# Shaping a minibinder for a LuxR-family regulator

The target is a LuxR-family regulatory protein from Pseudonocardia oroxyli.

Target sequence: MPSFGLAAADAADRGYLHRGLGSSGYPAHVLLGARSPVLAAAHDCIGDGKVCSSFLWSVGAFHAPAGHVRVTVLVAPEEAPSGLAALALLSPVTELHGLTPRELEVLGLLVEGCSNREIARTLVVAPRTVAAHLEHVLEKLRVPTRTLAAVRAERDGLYVPSPSRRNA

Starting binder: ERKKKDKDVEVEYKTIKDKDSEKYHLKFEIKNRDGSKKKIYVKVIEKDGKLLAEVIGEPDAAVIIIKK

Co-folded model of the target and the binder:
Amino acid sequence: MPSFGLAAADAADRGYLHRGLGSSGYPAHVLLGARSPVLAAAHDCIGDGKVCSSFLWSVGAFHAPAGHVRVTVLVAPEEAPSGLAALALLSPVTELHGLTPRELEVLGLLVEGCSNREIARTLVVAPRTVAAHLEHVLEKLRVPTRTLAAVRAERDGLYVPSPSRRNA
Amino acid sequence: ERKKKDKDVEVEYKTIKDKDSEKYHLKFEIKNRDGSKKKIYVKVIEKDGKLLAEVIGEPDAAVIIIKK
């Protein structure tokens, strides 16, 4: 009998978690809650008009070697199986370029087009703290500008999306 | 086989009907920045109005179906 995951009841019309093969496992129960933040982030990717999007999700070092898993959202074409809108693939993270968890959150807000002022408000820090994080991000990603940092982060999925961004 | 293209992603899928179910084999080819391609294979089974999915050949990966 094949192994498969099941999405939580409140997300049942939006997704099922299928536990793939292997023993390393992702914490499916953490990701399947009634208002799962990771599924909400994945659904936001569907609305962007892109066929493929990628981002990171924090699960803690206890659950994954780098404390994060990679989420890749693959939007199905309209001709795909009935009822399928997309697939969210959870996979190991291989490279973080020395980015800290906070820097990944800053990148997530940069990808969404937030100003330093908006980032500071969202993360509840001083604007100068955001500027310092951005300087470190530019250095670690070896890009000269915040615009190029956002482009690289979105292309490589090197960011953690922030659900609180919607209330800013 | 059916294909959909994006700037950075090609999707191929085909339908294989079984006696009791409809099976879909999805192949995603994702272009990396260095020109290489990553291939992801997902089997989707539709049975009794339910969708089930499994990532093929990726023992450390998992898949979540997002329904319409």
């Amino acid at each position: 009998m094949p192994s498969f995951g099941l999405a939580a009841a409140d997300a049942a019309d939006r997704g099922y978690l299928h536990r793939g093969l292997g023993s390393s496992g992702y914490p499916a129960h953490v990701l399947l809650g009634a208002r799962s933040p990771v599924l909400a982030a994945a659904h936001d990717c569907i609305g962007d008009g892109k066929v493929c999007s990628s981002f990171l999700w924090s699960v803690g070092a206890f659950h994954a070697p780098a404390g994060h898993v990679r989420v890749t959202v693959l939007v199905a074409p309209e001709e795909a199986p009935s009822g399928l809108a997309a697939l969210a693939l959870l996979s190991p993270v291989t490279e973080l370029h020395g980015l800290t968890p906070r820097e990944l959150e800053v990148l997530g807000l940069l990808v969404e087009g937030c100003s330093n002022r908006e980032i500071a408000r969202t993360l509840v820090v001083a604007p100068r703290t955001v500027a310092a994080h951005l300087e470190h991000v530019l250095e670690k990603l070896r890009v000269p500008t915040r615009t190029l940092a956002a482009v690289r982060a979105e292309r490589d999925g090197l960011y953690v999306p922030s659900p609180s961004r919607r209330n800013a | 086989e059916r294909k959909k293209k994006d700037k950075d992603v090609e999707v191929e899928y085909k339908t294989i009907k079984d006696k009791d179910s409809e099976k879909y084999h999805l192949k995603f080819e994702i272009k990396n920045r260095d020109g290489s391609k990553k291939k992801i294979y997902v089997k989707v089974i539709e049975k009794d109005g339910k969708l089930l999915a499994e990532v093929i050949g990726e023992p450390d990966a998992a898949v979540i179906i997002i329904k319409k």

Every structure and binding outcome here comes from computation, and none from experiment.

## The binder's sheet and its pairing strand

Problem: In the starting binder, our first template, K4 in strand 1 rests on target P77. Loop residue R33 forms a salt bridge with target D156 but lies near the positive R152 and R155. Does K4R+R33Q strengthen predicted binding?

Solution: No, it stays about the same, and the template stands. R4 finds no lasting partner, while Q33 touches target D156. Removing the charge may relieve repulsion, but it also costs the salt bridge.

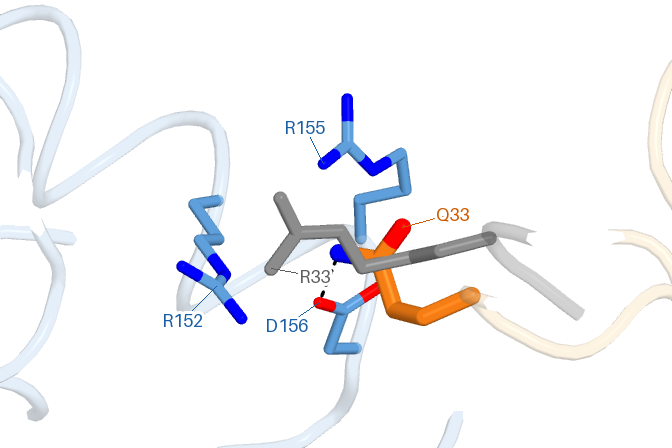
R33Q beside target R152, R155 and D156, with the old side chain gray, the new one orange and target residues blue. Only one of the repeated predictions is pictured each time, with dashes for its possible hydrogen bonds; some don't hold up in repeat predictions, and the text doesn't count them.

Problem: Binder I40 in strand 4 touches target L89, and L51 in strand 5 touches target G83 and L84. Does I40R+L51F raise, lower or preserve binding?

Solution: It preserves predicted binding, and neither swap is kept. F51 adds target P81, while R40 only grazes target T72, L89 and S91. A gain and a loss may cancel.

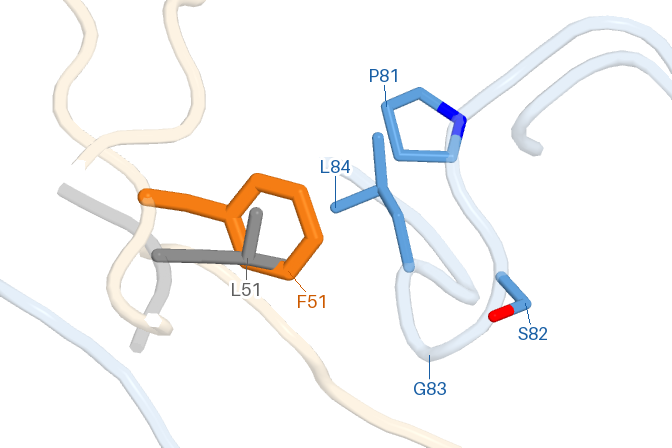
L51F at the target loop from P81 to L84.

Problem: Binder strand 6 pairs with a target strand through backbone hydrogen bonds. Its I64 meets target L39 and L90, and its I66 meets target H43, I46 and A86. How would you rate I64L+I66V?

Solution: Beneficial, by prediction, and this design becomes the template. The binder shifts with those bonds intact. L64 adds target L32, while V66 gives up target I46. The pair may fit better against the target's helices, though neither swap can be credited alone.

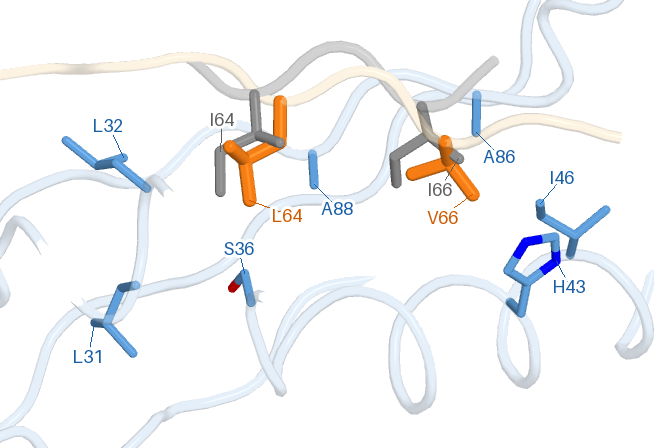
I64L+I66V among target L32, H43, I46, A86 and A88.

Problem: Binder loop residue K7 has no steady partner, and V42 in strand 4 touches target L87. A colleague thinks K7R+V42F binds more poorly than the template. Do you agree?

Solution: No, it is predicted to bind more strongly, and both swaps carry forward. In a shifted pose, F42 spans target L74, L87 and L89, while R7 merely brushes target R155. An aromatic ring covering this leucine patch is a plausible explanation, although its effect is not isolated.

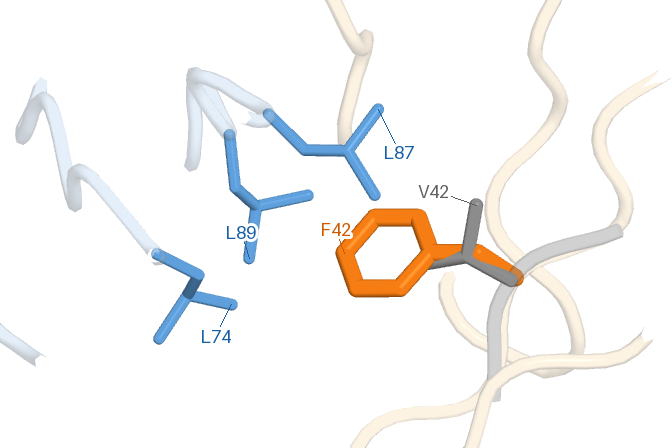
V42F facing target L74, L87 and L89.

## Around the leucine patch

Problem: In the loop before strand 6, binder D60 touches target G5 and P92, and A61 touches target L89 and S91. How does predicted affinity change with D60E+A61M?

Solution: It holds steady, so the template stays. E60 retains target P92, and M61 has the same partners as alanine. The extra length seems to buy little.

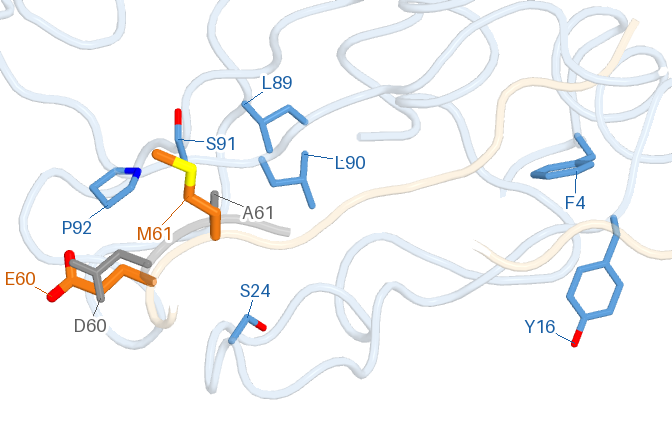
D60E+A61M near target L89, S91 and P92.

Problem: Binder K4 now lies against target V51, F28 in strand 3 against target L74, and L51 against target L84. Is K4I+F28L+L51P enhancing, neutral or detrimental?

Solution: Strongly detrimental to predicted affinity, and the design is dropped. All three positions keep those partners, and the P51 backbone bonds to target Y16, but the binder moves and strand 2 loses contacts. Proline lacks a backbone NH and may distort strand 5, while losing the ring at 28 could add to the cost.

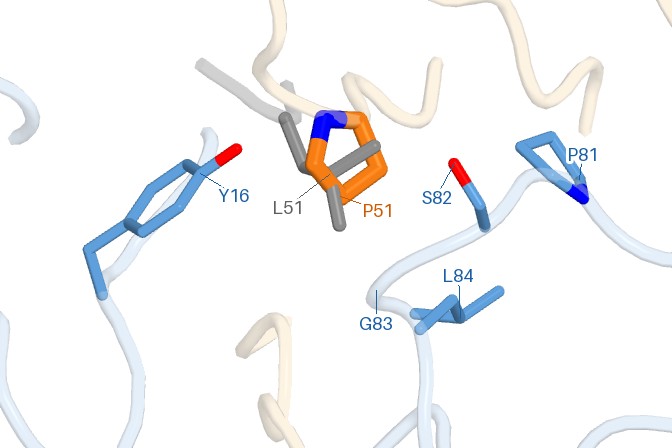
L51P with target Y16 and the loop from P81 to L84.

Problem: Binder F42 covers the three target leucines, L51 touches target L84, and V66 meets target H43 and A86. Does F42I+L51F+V66F strengthen binding?

Solution: No, predicted binding gets much weaker, and the template remains. I42 loses target L74, F51 adds target G83, and F66 adds target R14, A42 and I46. Binder A61 comes away from target L89 and S91. Since F51 is tolerated in an earlier design, suspicion falls on thinner coverage at 42 and bulk at 66 that may displace the binder.

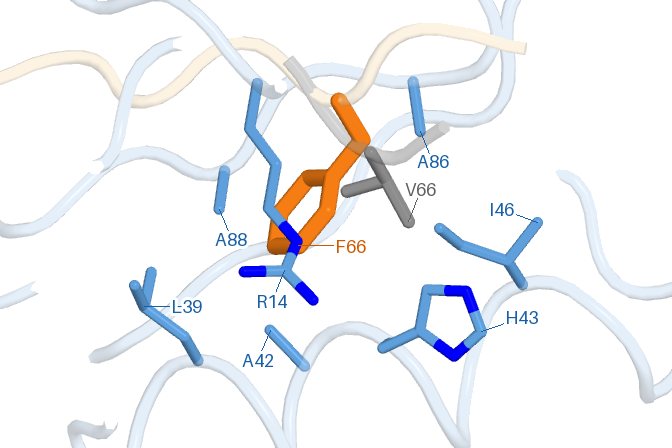
V66F among target R14, A42, H43, I46 and A86.

Problem: Binder K4 touches target V51, E46 in strand 4 skims target P81 and S82, and A61 meets target L89 and S91. Does K4A+E46D+A61L raise, lower or preserve binding?

Solution: It lowers predicted binding, so nothing is kept. A4 and L61 retain their partners and D46 settles on target P81, but binder D60 leaves target P92. The contacts give no clear cause. Perhaps alanine covers target V51 less well, or branched leucine fits position 61 less easily than flexible methionine.

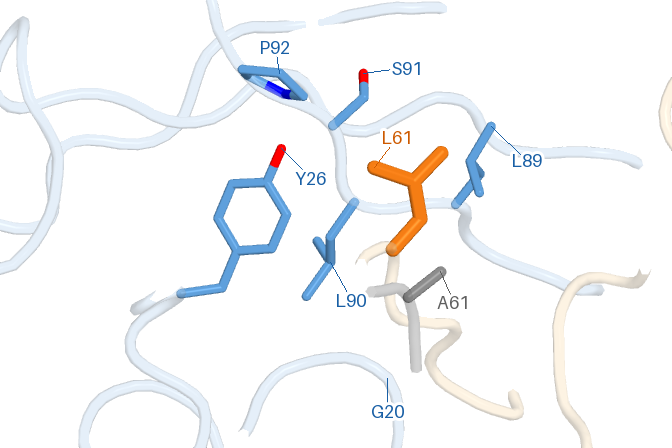
A61L beside target L89, S91 and P92.

Problem: Binder F28 touches target L74. A62 in strand 6 touches target L6 and shares a backbone hydrogen bond with target L90. How would you rate F28Y+A62S?

Solution: Most likely neutral, by prediction, and the template is unchanged. Y28 keeps target L74 and bonds to the backbone of target V75. S62 keeps its backbone pairing and now touches target L17. The new hydrogen bond may only repay the cost of taking a hydroxyl out of water.

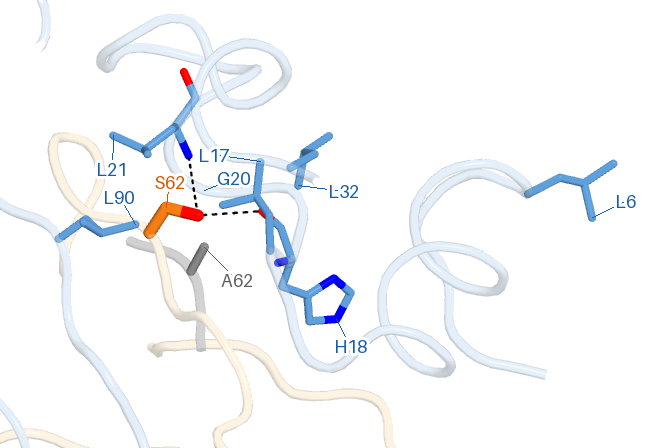
A62S near target L6, L17 and L90.

Problem: Binder V9 in strand 2 sits on target V51 and C52, and F28 on target L74. Is my colleague justified in expecting V9L+F28M to bind more poorly than the template?

Solution: Yes, predicted binding weakens, and both swaps are discarded. L9 trades target C52 for L74, which M28 also touches. Binder F42 and A61 both lose target L89. The ring at 28 may support neighbouring packing better than an aliphatic chain does, though V9L could share the blame.

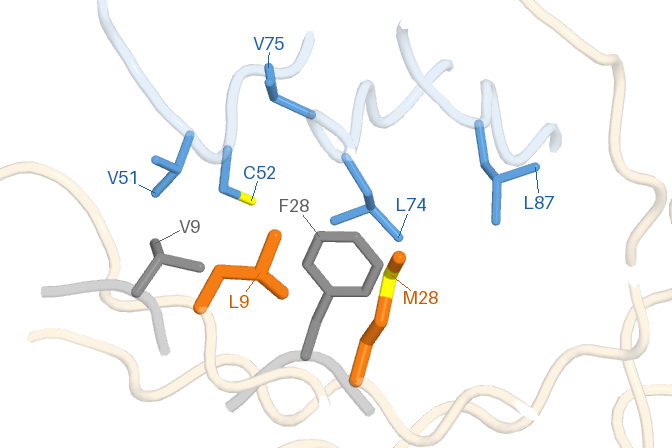
V9L+F28M with target V51, C52 and L74.

Problem: Binder F28 meets target L74, A61 meets target L89 and S91, and V66 meets target H43 and A86. What happens to predicted affinity with F28D+A61Y+V66Y?

Solution: It falls steeply, and the template stays. The binder cannot be placed reliably, so no new contacts can be read. A charge against leucine is generally costly, and two tyrosines may crowd sites that held small residues.

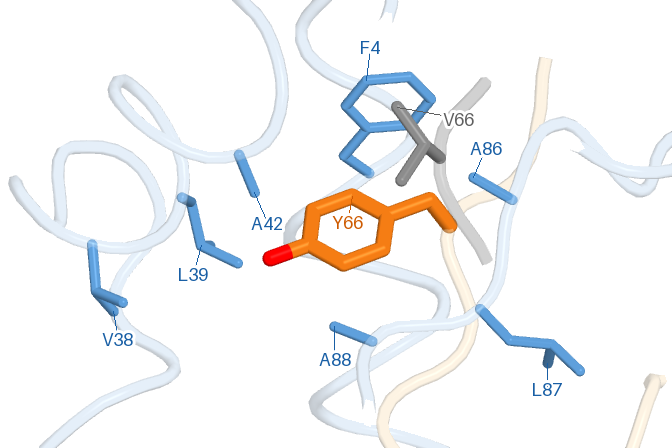
V66Y with target V38, L39, A42 and A86.

## The target's loops and the rim

Problem: Binder V44 in strand 4 touches target L87, and L51 touches target L84. Would you classify V44Y+L51S as enhancing, neutral or detrimental?

Solution: Neutral for predicted affinity, and it is not adopted. S51 makes no lasting contact, but Y44 reaches target P81 and L84. Tyrosine may take over the loop packing that leucine supplied.

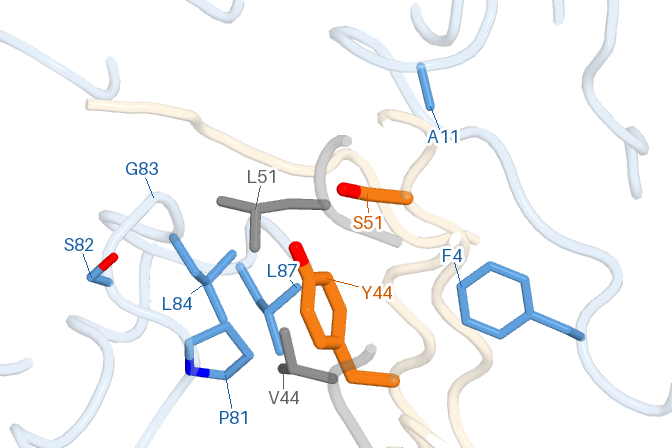
V44Y+L51S near target P81, L84 and L87.

Problem: Binder A62 touches target L6 and pairs with target L90. Further along strand 6, the K67 backbone bonds to target H43. Does A62S+K67E strengthen binding?

Solution: No, predicted binding is about the same, and the template holds. S62 touches target H18 and L90 and adds hydrogen bonds to the backbone of target R19 and G20, yet again without evident benefit. E67 keeps the bond to target H43, probably because a backbone bond depends little on side-chain charge.

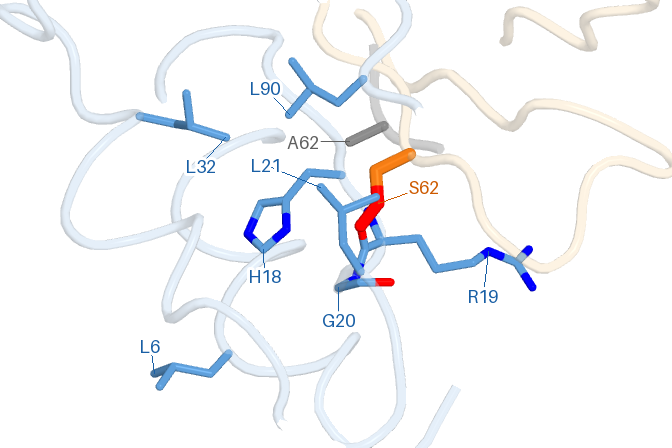
A62S beside target H18, R19, G20 and L90.

Problem: Binder K4 rests on target V51, and Y13 in strand 2 on target P77 and E79. Does K4H+Y13F raise, lower or preserve binding?

Solution: It preserves modelled binding, leaving the template in place. H4 hardly reaches target V51, while F13 keeps both partners and adds target A80. At 13, the ring seems to matter more than the hydroxyl.

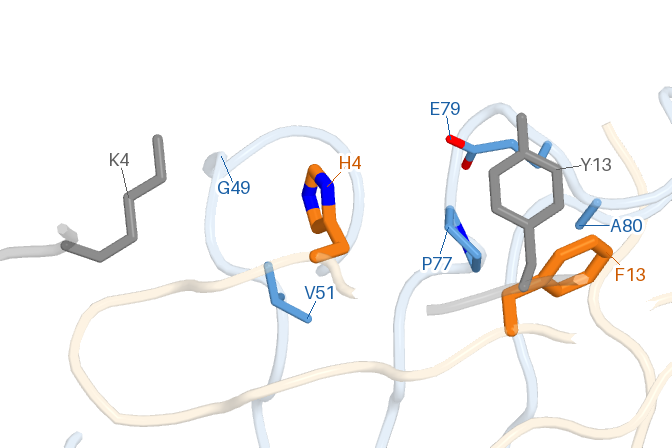
K4H+Y13F with target V51, P77, E79 and A80.

Problem: Binder E1 at the chain's tip and T15 in strand 2 have no stable target contacts, while K4 touches target V51. How would you rate E1S+K4L+T15I?

Solution: Beneficial for predicted binding, and this becomes the template. S1 stays free, L4 sits on target V51, and I15 reaches target E79 and A80. Binder R2 gains a salt bridge with target E78, although some packing is lost elsewhere. Better nonpolar coverage of these loops may explain the gain, but the swaps are not tested separately.

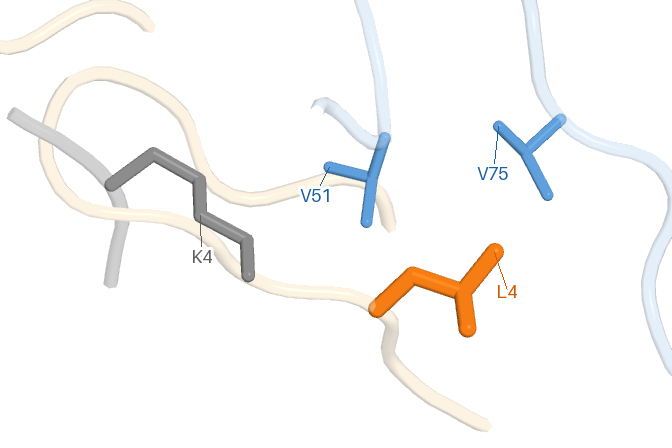
K4L near target V51 and V75.

Problem: Binder L4 touches target V51, I15 touches target E79 and A80, and A61 touches target S91. My colleague expects L4Y+I15R+A61L to bind more poorly than the template. What is your opinion?

Solution: The prediction agrees, by a wide margin, and the swaps are dropped. Y4 keeps target V51 and L61 adds target L89, but R15 only grazes target E79 despite their opposite charges. As the binder shifts, its I30 loses target C52 and L74, and its V55 loses target L89. The larger side chains may unseat the sheet.

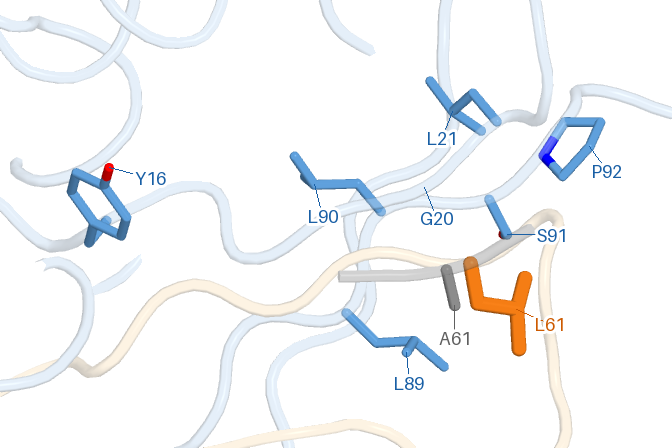
A61L with target Y16, L89, S91 and P92.

Problem: Binder loop residue D6 lies against target V51 and bonds to its backbone. In another loop, binder P59 lightly touches target Y16 and R19. How does predicted affinity respond to D6E+P59F?

Solution: It falls sharply, and the template stands. E6 keeps the hydrogen bond but leans on target K50, while F59 finds no steady partner. Binder R2 loses its salt bridge to target E78, and Y13 its hydrogen bond to target E79. A longer acid may push the binder aside, or losing proline may loosen its loop.

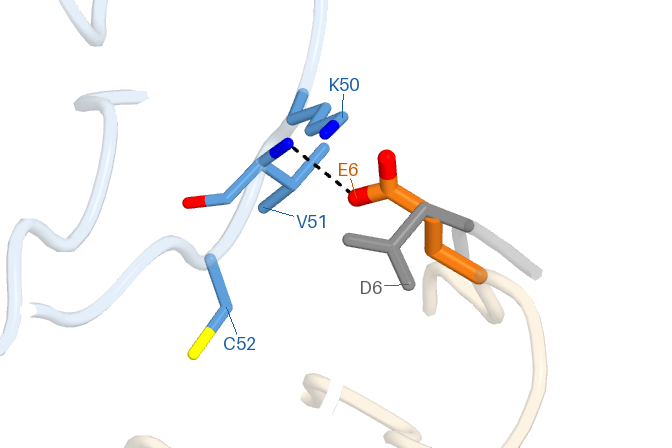
D6E beside target K50, V51 and C52.

## The whole interface

The best design carries E1S+K4L+K7R+T15I+V42F+I64L+I66V. It is predicted to bind far better than the start, with a confidently modelled interface.

Final binder: SRKLKDRDVEVEYKIIKDKDSEKYHLKFEIKNRDGSKKKIYFKVIEKDGKLLAEVIGEPDAAVLIVKK

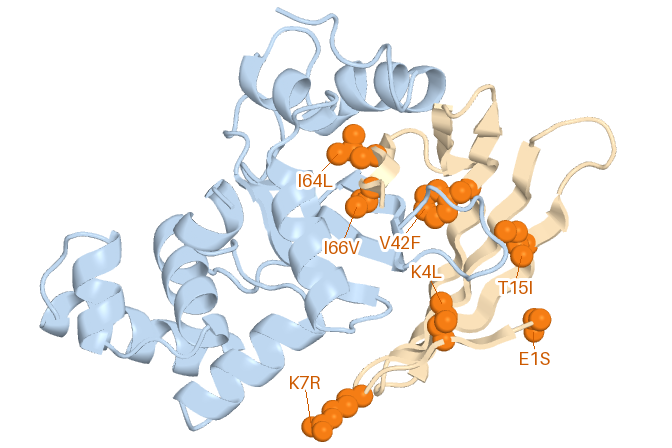
The final complex, with the target pale blue, the binder pale orange and side chains that differ from the start as orange spheres.

What does this target want? The predictions favor a binder whose residues 62, 64, 66 and 68 pair backbone to backbone with target L90, A88, A85/A86 and G83. Moderate aliphatic side chains suit this edge: L64 against target L32, V38 and L39, and V66 against target A42 and H43.

Across the sheet, they favor nonpolar cover for target L74, L87 and L89, with phenylalanine at binder 42 and an aromatic ring at 28, supported by I30, I40, V44 and V55.

At the rim, they favor binder L4 and the short D6 on target V51, with a ring at 13 and isoleucine at 15 along target P77 to A80. Binder L51 covers target P81, G83 and L84. Salt bridges join binder R2 to target E78 and E79, and binder D8 to target R155.

The predictions argue against aromatic bulk at binder 66, proline in strand 5, leucine at 61, losing the ring at 28 or 42, and the combinations D6E+P59F and L4Y+I15R+A61L. Each warning comes from swaps made together, so individual blame remains uncertain. Extra hydrogen bonds at 28 and 62 bring no clear predicted gain, which suggests that this surface mainly rewards nonpolar side chains of suitable size around an intact strand pairing.